Client: The target is a DUF4325 domain-containing protein from Hyphomicrobiales, and its site mixes aromatic rings with polar loops. How does a minibinder cover the greasy parts while satisfying the polar groups that it cuts off from water?

The target sequence is: MKIDVAKEFNSYPAGRFPEDGTHNGQRFRDEFLTPAIKDILSSGSNEKLTIDIDGVRSFGSSFLEEAFGGLIRKGIFQKEVVENIIRIHCSKPHLYFFRDAIISYIAEARKETGTELAS

The starting binder is: GDRELAERAAEEALRTKSPEERSRAVGRILEEALFSEMSEEDLLFVEAKSGFLAEDILADFSGSSRRRKRELLIRAFMEVFEEARQ

A model of the two together, with the target as the first chain:
């Protein structure tokens, strides 16, 4: 399964929430990533979700954290599920920085509890 | 020069309120200034990384003065330009 970000979403994804703009991270997470991962999981296959970032001119940092880190932080999927299913495709070296950022946001994400309970 | 271009891009980043508009507007300034000085691949790198860093700086330093944010943006853009020219 493949999502072409530039063609299917936007060439300048930025912002975290709808008040930040139309092509924000919450929208990409909830309307694109979440349904696709659910479909793969329900199929029972070992299919991967390829996120093709070729053609994107720029990503905002808050966009990437909300869209990808938010899959785990909001408790939508376990980190191991996200890491197993998501693959970032970029064929051009200038986009490697974004691929590495996405991987880092996923790896560093922790499920929020809604309320801080420590101490 | 690169300094003057970084200054123009920084002012545009500070002028725009929408993250999406900011990335597009900064990218347009950089593309117009650099399309004849860099390969298409290098220009795409400059636009992509500059947009990312601009949002990162403005988010991380949202409580800082406009002058401080401007200085951080200029430095970040100049570093991106230097990296692209290597």

Consultant: We can compare each design with the incumbent, the best one so far. All structures and binding effects here are inferred by computation rather than observed.

Client: The binder's Glu47, in helix 3, forms a salt bridge with target Arg57. Should E47D bind worse than the incumbent?

Consultant: No, it is predicted to bind about the same. Asp47 keeps the bridge and adds a hydrogen bond to target Tyr12, so either acid seems able to reach. Glu47 stays.

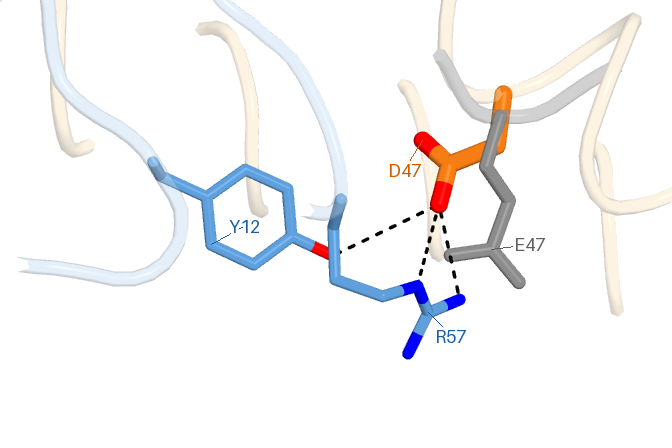
E47D beside target Tyr12 and Arg57, with the old side chain gray, the new one orange and target residues blue. These views use one predicted model apiece and draw its polar contacts as dashes; the text follows the consensus of the predictions, so the two can differ.

Client: Binder Leu44 rests against target Arg57 and His94. Is L44V predicted to be a stronger or weaker binder?

Consultant: Weaker, in the prediction, so it is dropped. No reliable bound structure emerges, but valine branches close to the backbone and may suit helix 3 poorly.

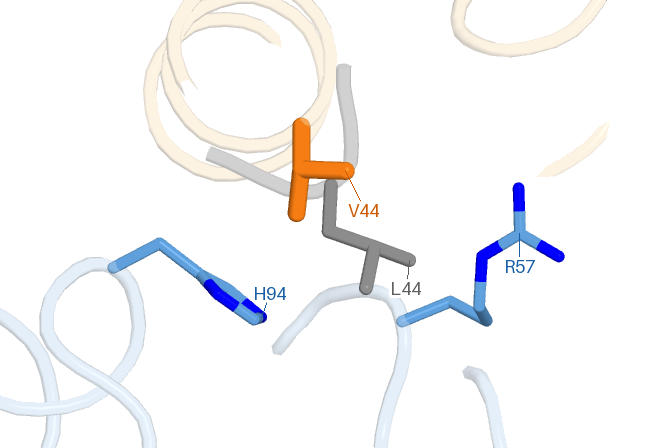
L44V with target Arg57 and His94.

Client: Glu31, in the binder's helix 2, also pairs with target Arg57. Does E31D weaken or strengthen the modelled grip?

Consultant: Neither, the predicted grip is essentially unchanged, and the incumbent stands. The shorter Asp31 makes no lasting contact with the target, which suggests that this salt bridge contributes little.

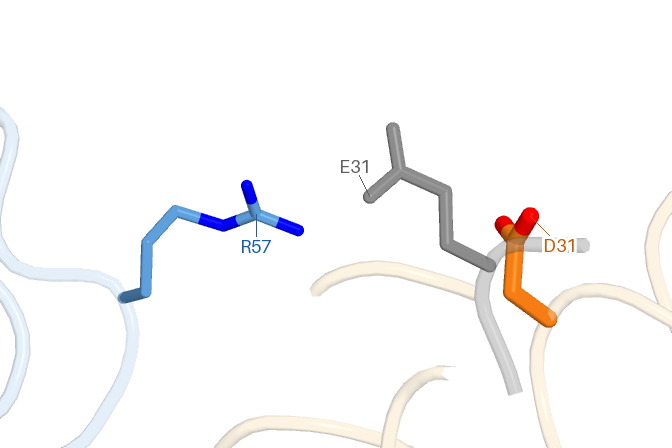
E31D with target Arg57.

Client: Binder Glu20 hydrogen-bonds to target Asn10 and His23, while binder Phe45 lies against target His94. Should E20I/F45Q bind worse?

Consultant: Yes, it is predicted to be far worse, and it cannot be placed reliably. Isoleucine cannot make those side-chain hydrogen bonds, and glutamine gives up an aromatic face. Either could matter, and neither is kept.

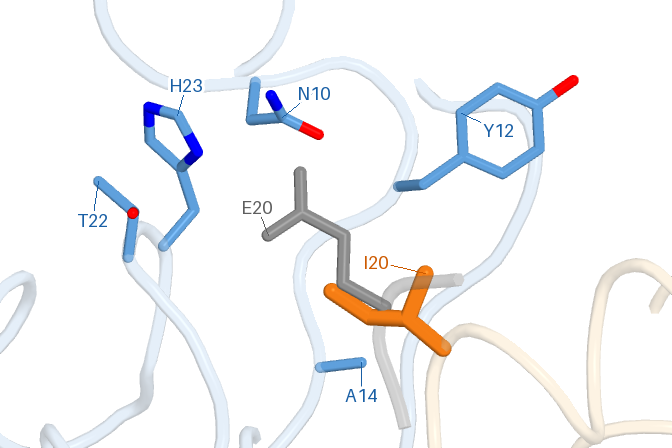
E20I with target Asn10, Tyr12 and His23.

Client: Binder Leu14 has no stable target contact, and binder Arg24 leans on target Tyr12. Is L14K/R24K expected to be stronger or weaker?

Consultant: Much weaker by prediction, with no dependable binding geometry, so both are discarded. Lys14 might unsettle the binder's helix 1, or Lys24 might miss the flat guanidinium group that suits an aromatic neighbour. The pair leaves the cause open.

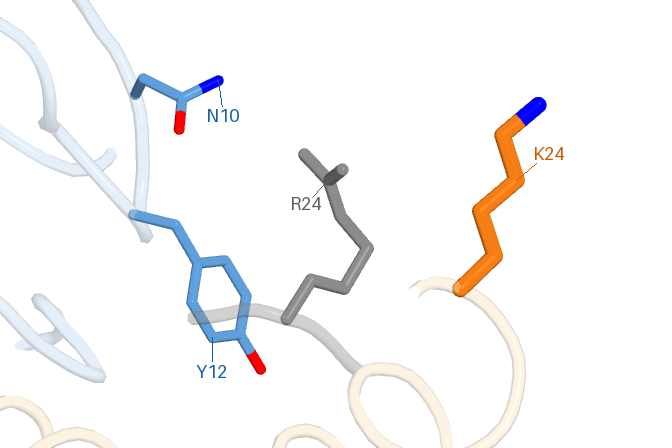
R24K, with the variant laid onto the earlier design's pose, beside target Asn10 and Tyr12.

Client: Back to binder Leu44, against target Arg57 and His94. Does L44A loosen or tighten the modelled grip?

Consultant: Neither, the computed grip is much the same, and Leu44 stays. Ala44 still touches His94, and binder Ser23 gains contact with target Tyr12. Since alanine favors helices and is tolerated where valine is not, shape or helix preference may matter more here than bulk.

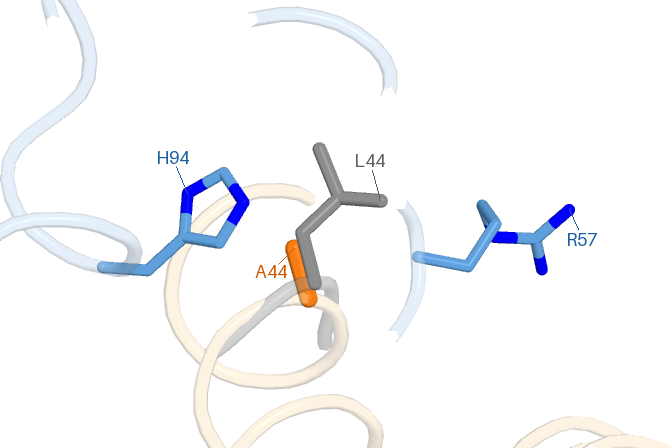
L44A with target Arg57 and His94.

Client: Binder Phe52 sits among target Gly60, Ser61, Leu64, Phe97 and Phe98, with its backbone hydrogen-bonded to Ser58. Should F52Y bind worse than the incumbent?

Consultant: No, it is predicted to bind better and becomes the incumbent. Tyr52 keeps the ring's neighbours, reaches target Ala101 and hydrogen-bonds to target Tyr105, although the Ser58 bond is absent from this model. The likely advantage is a hydroxyl that finds a polar partner at the edge of a greasy pocket.

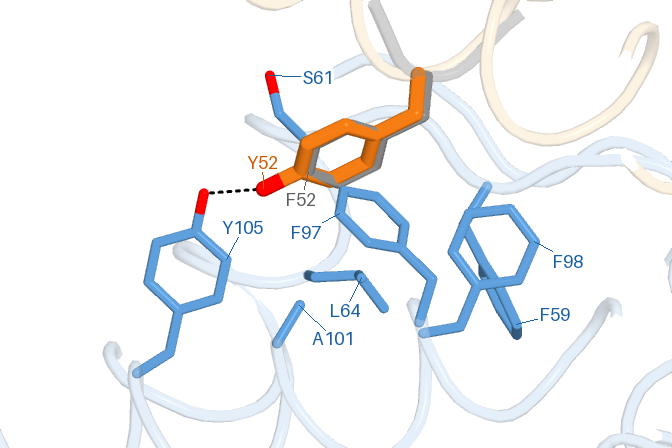
F52Y among target Leu64, Phe97, Phe98, Ala101 and Tyr105.

Client: Binder Asp56 touches target Ser61 and hydrogen-bonds to it through both backbone and side chain. Is D56K a stronger or weaker binder in the model?

Consultant: Stronger, by prediction, and it is carried forward. Lys56 keeps the packing and backbone bond but loses the side-chain bond. Binder Glu55 gains a hydrogen bond to Ser61 and gives up one to the backbone of target Gly15. Removing an adjacent negative charge may help Glu55 settle, though the contacts alone don't explain the gain.

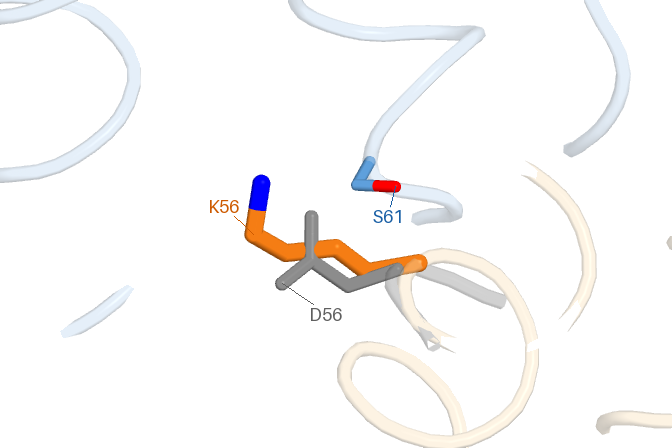
D56K with target Ser61.

Client: Binder Tyr52 now fills the pocket by target Leu64, Phe97 and Phe98, bonding to Tyr105 and, through its backbone, Ser58. Does Y52L weaken or strengthen the predicted grip?

Consultant: It greatly weakens the predicted grip, so Tyr52 stays. No trustworthy complex results. Leucine is hydrophobic but lacks both ring and hydroxyl, so greasiness alone appears insufficient.

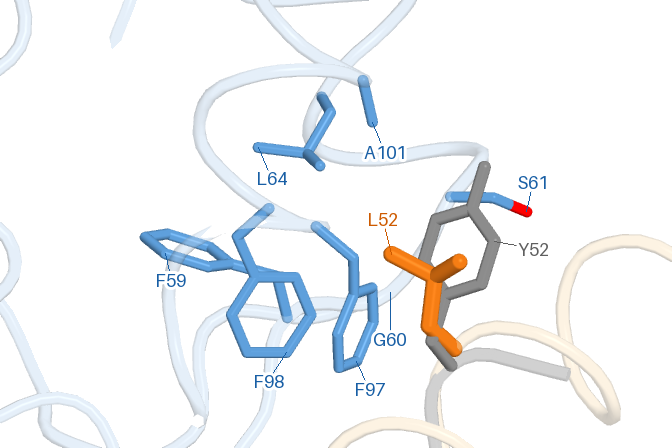
Y52L among target Ser61, Leu64, Phe97 and Phe98.

Client: In the incumbent, Glu20 hydrogen-bonds to target Asn10. Should E20G bind worse?

Consultant: No, about the same is expected, and Glu20 remains. Gly20 only grazes target Tyr12 and Ala14, so the hydrogen bond looks dispensable. That hints that E20I/F45Q suffers from adding isoleucine or replacing Phe45, more than from losing glutamate.

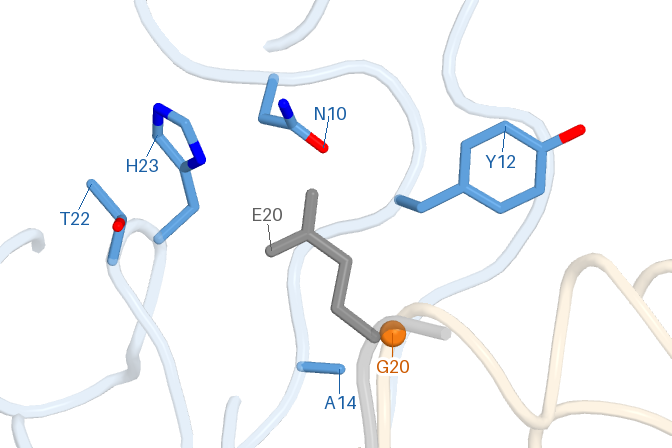
E20G with target Asn10, Tyr12 and Ala14.

Client: Binder Leu44 touches target His94, and Tyr52 occupies its pocket, bonded to target Tyr105. Is L44M/Y52R predicted to be stronger or weaker?

Consultant: Far weaker in the prediction, so it is set aside. Its placement is uncertain. Burying arginine's charge among hydrophobic residues is a plausible cause, but methionine's share cannot be separated out.

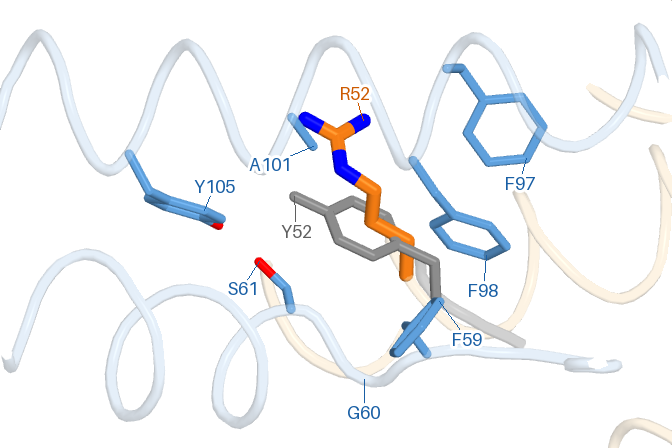
Y52R among target Phe97, Phe98, Ala101 and Tyr105.

Client: Binder Glu20 bonds to target Asn10, and binder Ala59 just brushes target Ser62. What does E20R/A59S do to the modelled grip?

Consultant: It weakens the modelled grip, and the incumbent holds. Arg20 lies against target Tyr12, Ser59 has no persistent partner, and binder Glu31 loses its bridge to target Arg57. E31D loses that bridge without apparent cost, so these contacts offer no clear explanation.

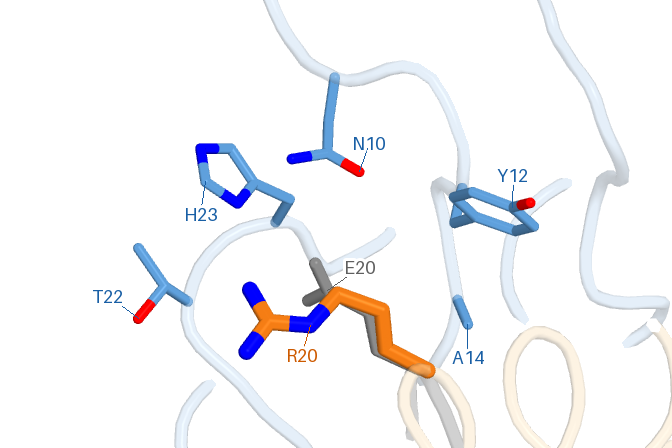
E20R with target Asn10, Tyr12 and His23.

Client: Binder Ala48 nestles against target Phe98, and its backbone hydrogen-bonds to target Ser58. Should A48H bind worse?

Consultant: Yes, far worse according to the prediction, so Ala48 stays. There is no convincing bound arrangement. Helix 3 probably approaches the target too closely here to leave room for a histidine ring.

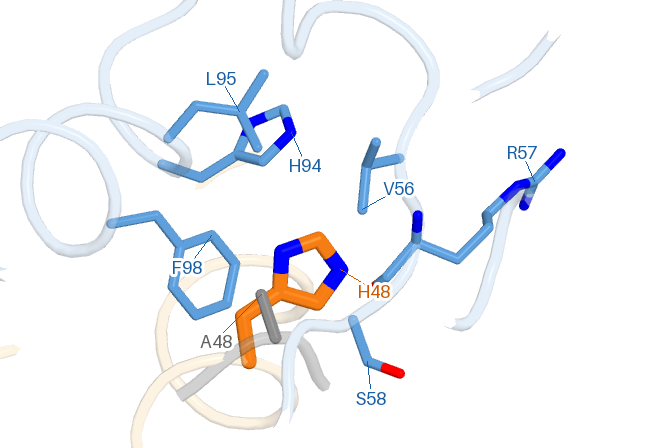
A48H among target Arg57, Ser58, His94 and Phe98.

Client: Ser23, in the binder's helix 2, makes only glancing contact with target Tyr12 and Ser58. Is S23L expected to be stronger or weaker?

Consultant: Much stronger, by prediction, making it the new incumbent. Leu23 fits against target Tyr12, Ala14, Ser58 and Phe59. It seems to fill a space between two target loops, burying surface that the small, polar serine leaves uncovered.

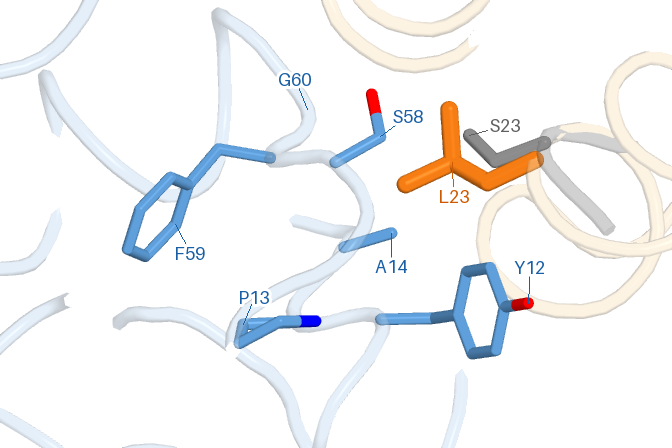
S23L among target Tyr12, Ala14, Ser58 and Phe59.

Client: Binder Glu31 pairs with target Arg57. Binder Glu55 touches target Gly60 and hydrogen-bonds to the backbones and side chains of Ser61 and Ser62. Does E31M/E55D weaken or strengthen the predicted grip?

Consultant: It strengthens the predicted grip, and both substitutions are kept. Met31 scarcely reaches Arg57, while Asp55 retains the glutamate's contacts except the bond to Ser62's side chain. Binder Glu47 gains a hydrogen bond to target Tyr12 and packing against Tyr12 and Arg57, and binder Tyr52 loses touch with Gly60. The shorter acid may cap the start of the target helix with less flexibility to lose, or removing Glu31 may free Arg57 for Glu47. Neither substitution can take the credit alone.

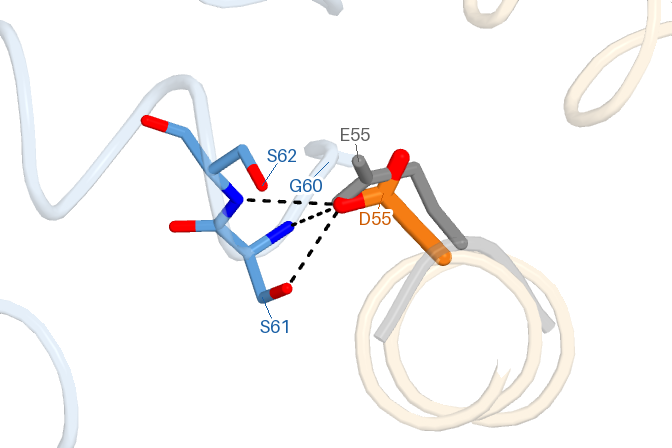
E55D with target Gly60, Ser61 and Ser62.

Client: With binder Met31 only skimming target Arg57, should M31I bind worse?

Consultant: No, it is predicted to be about level, so Met31 stays. Ile31 makes similarly faint contact with Arg57, consistent with a tolerant position at the rim.

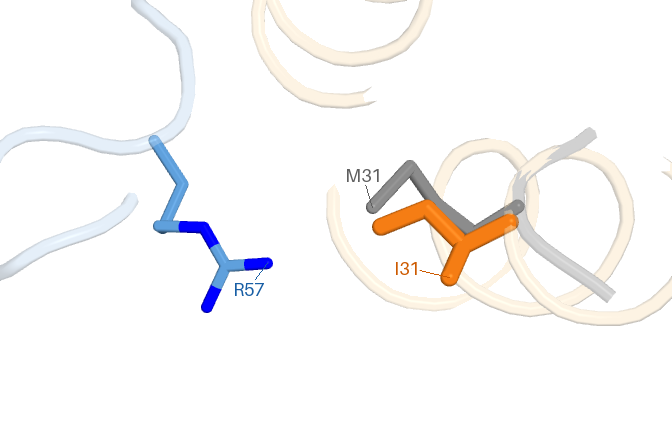
M31I with target Arg57.

Client: Which design comes out best overall?

Consultant: The one carrying S23L/E31M/F52Y/E55D/D56K. It is predicted to bind far better than the start, and its interface is modelled with confidence.

Its sequence is: GDRELAERAAEEALRTKSPEERLRAVGRILMEALFSEMSEEDLLFVEAKSGYLADKILADFSGSSRRRKRELLIRAFMEVFEEARQ

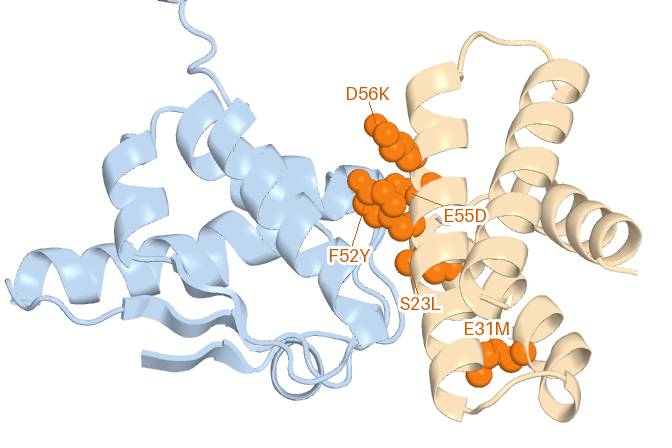
The whole final complex, with the target pale blue, the binder pale orange and side chains that differ from the start as orange spheres.

Client: What does this target want from a binder, then?

Consultant: The predictions favor two anchors on the binder: leucine at 23, between the target loops bearing Tyr12 and Phe59, and an aromatic ring at 52, preferably tyrosine, against target Leu64, Phe97 and Phe98 with its hydroxyl reaching Tyr105. They also favor a small residue at 48, where the binder backbone meets target Ser58.

Around these, the preferred design has an acid at 47 for target Arg57, an acid at 55 for the backbone of target Ser61 and Ser62, and lysine rather than aspartate at 56. Binder position 31 is permissive, and its salt bridge appears unnecessary.

The predictions argue against leucine at 52, histidine at 48 and valine at 44. Arginine at 52, isoleucine or arginine at 20, and replacements of binder Leu14, Arg24, Phe45 or Ala59 deserve caution too, although that evidence comes only from paired substitutions.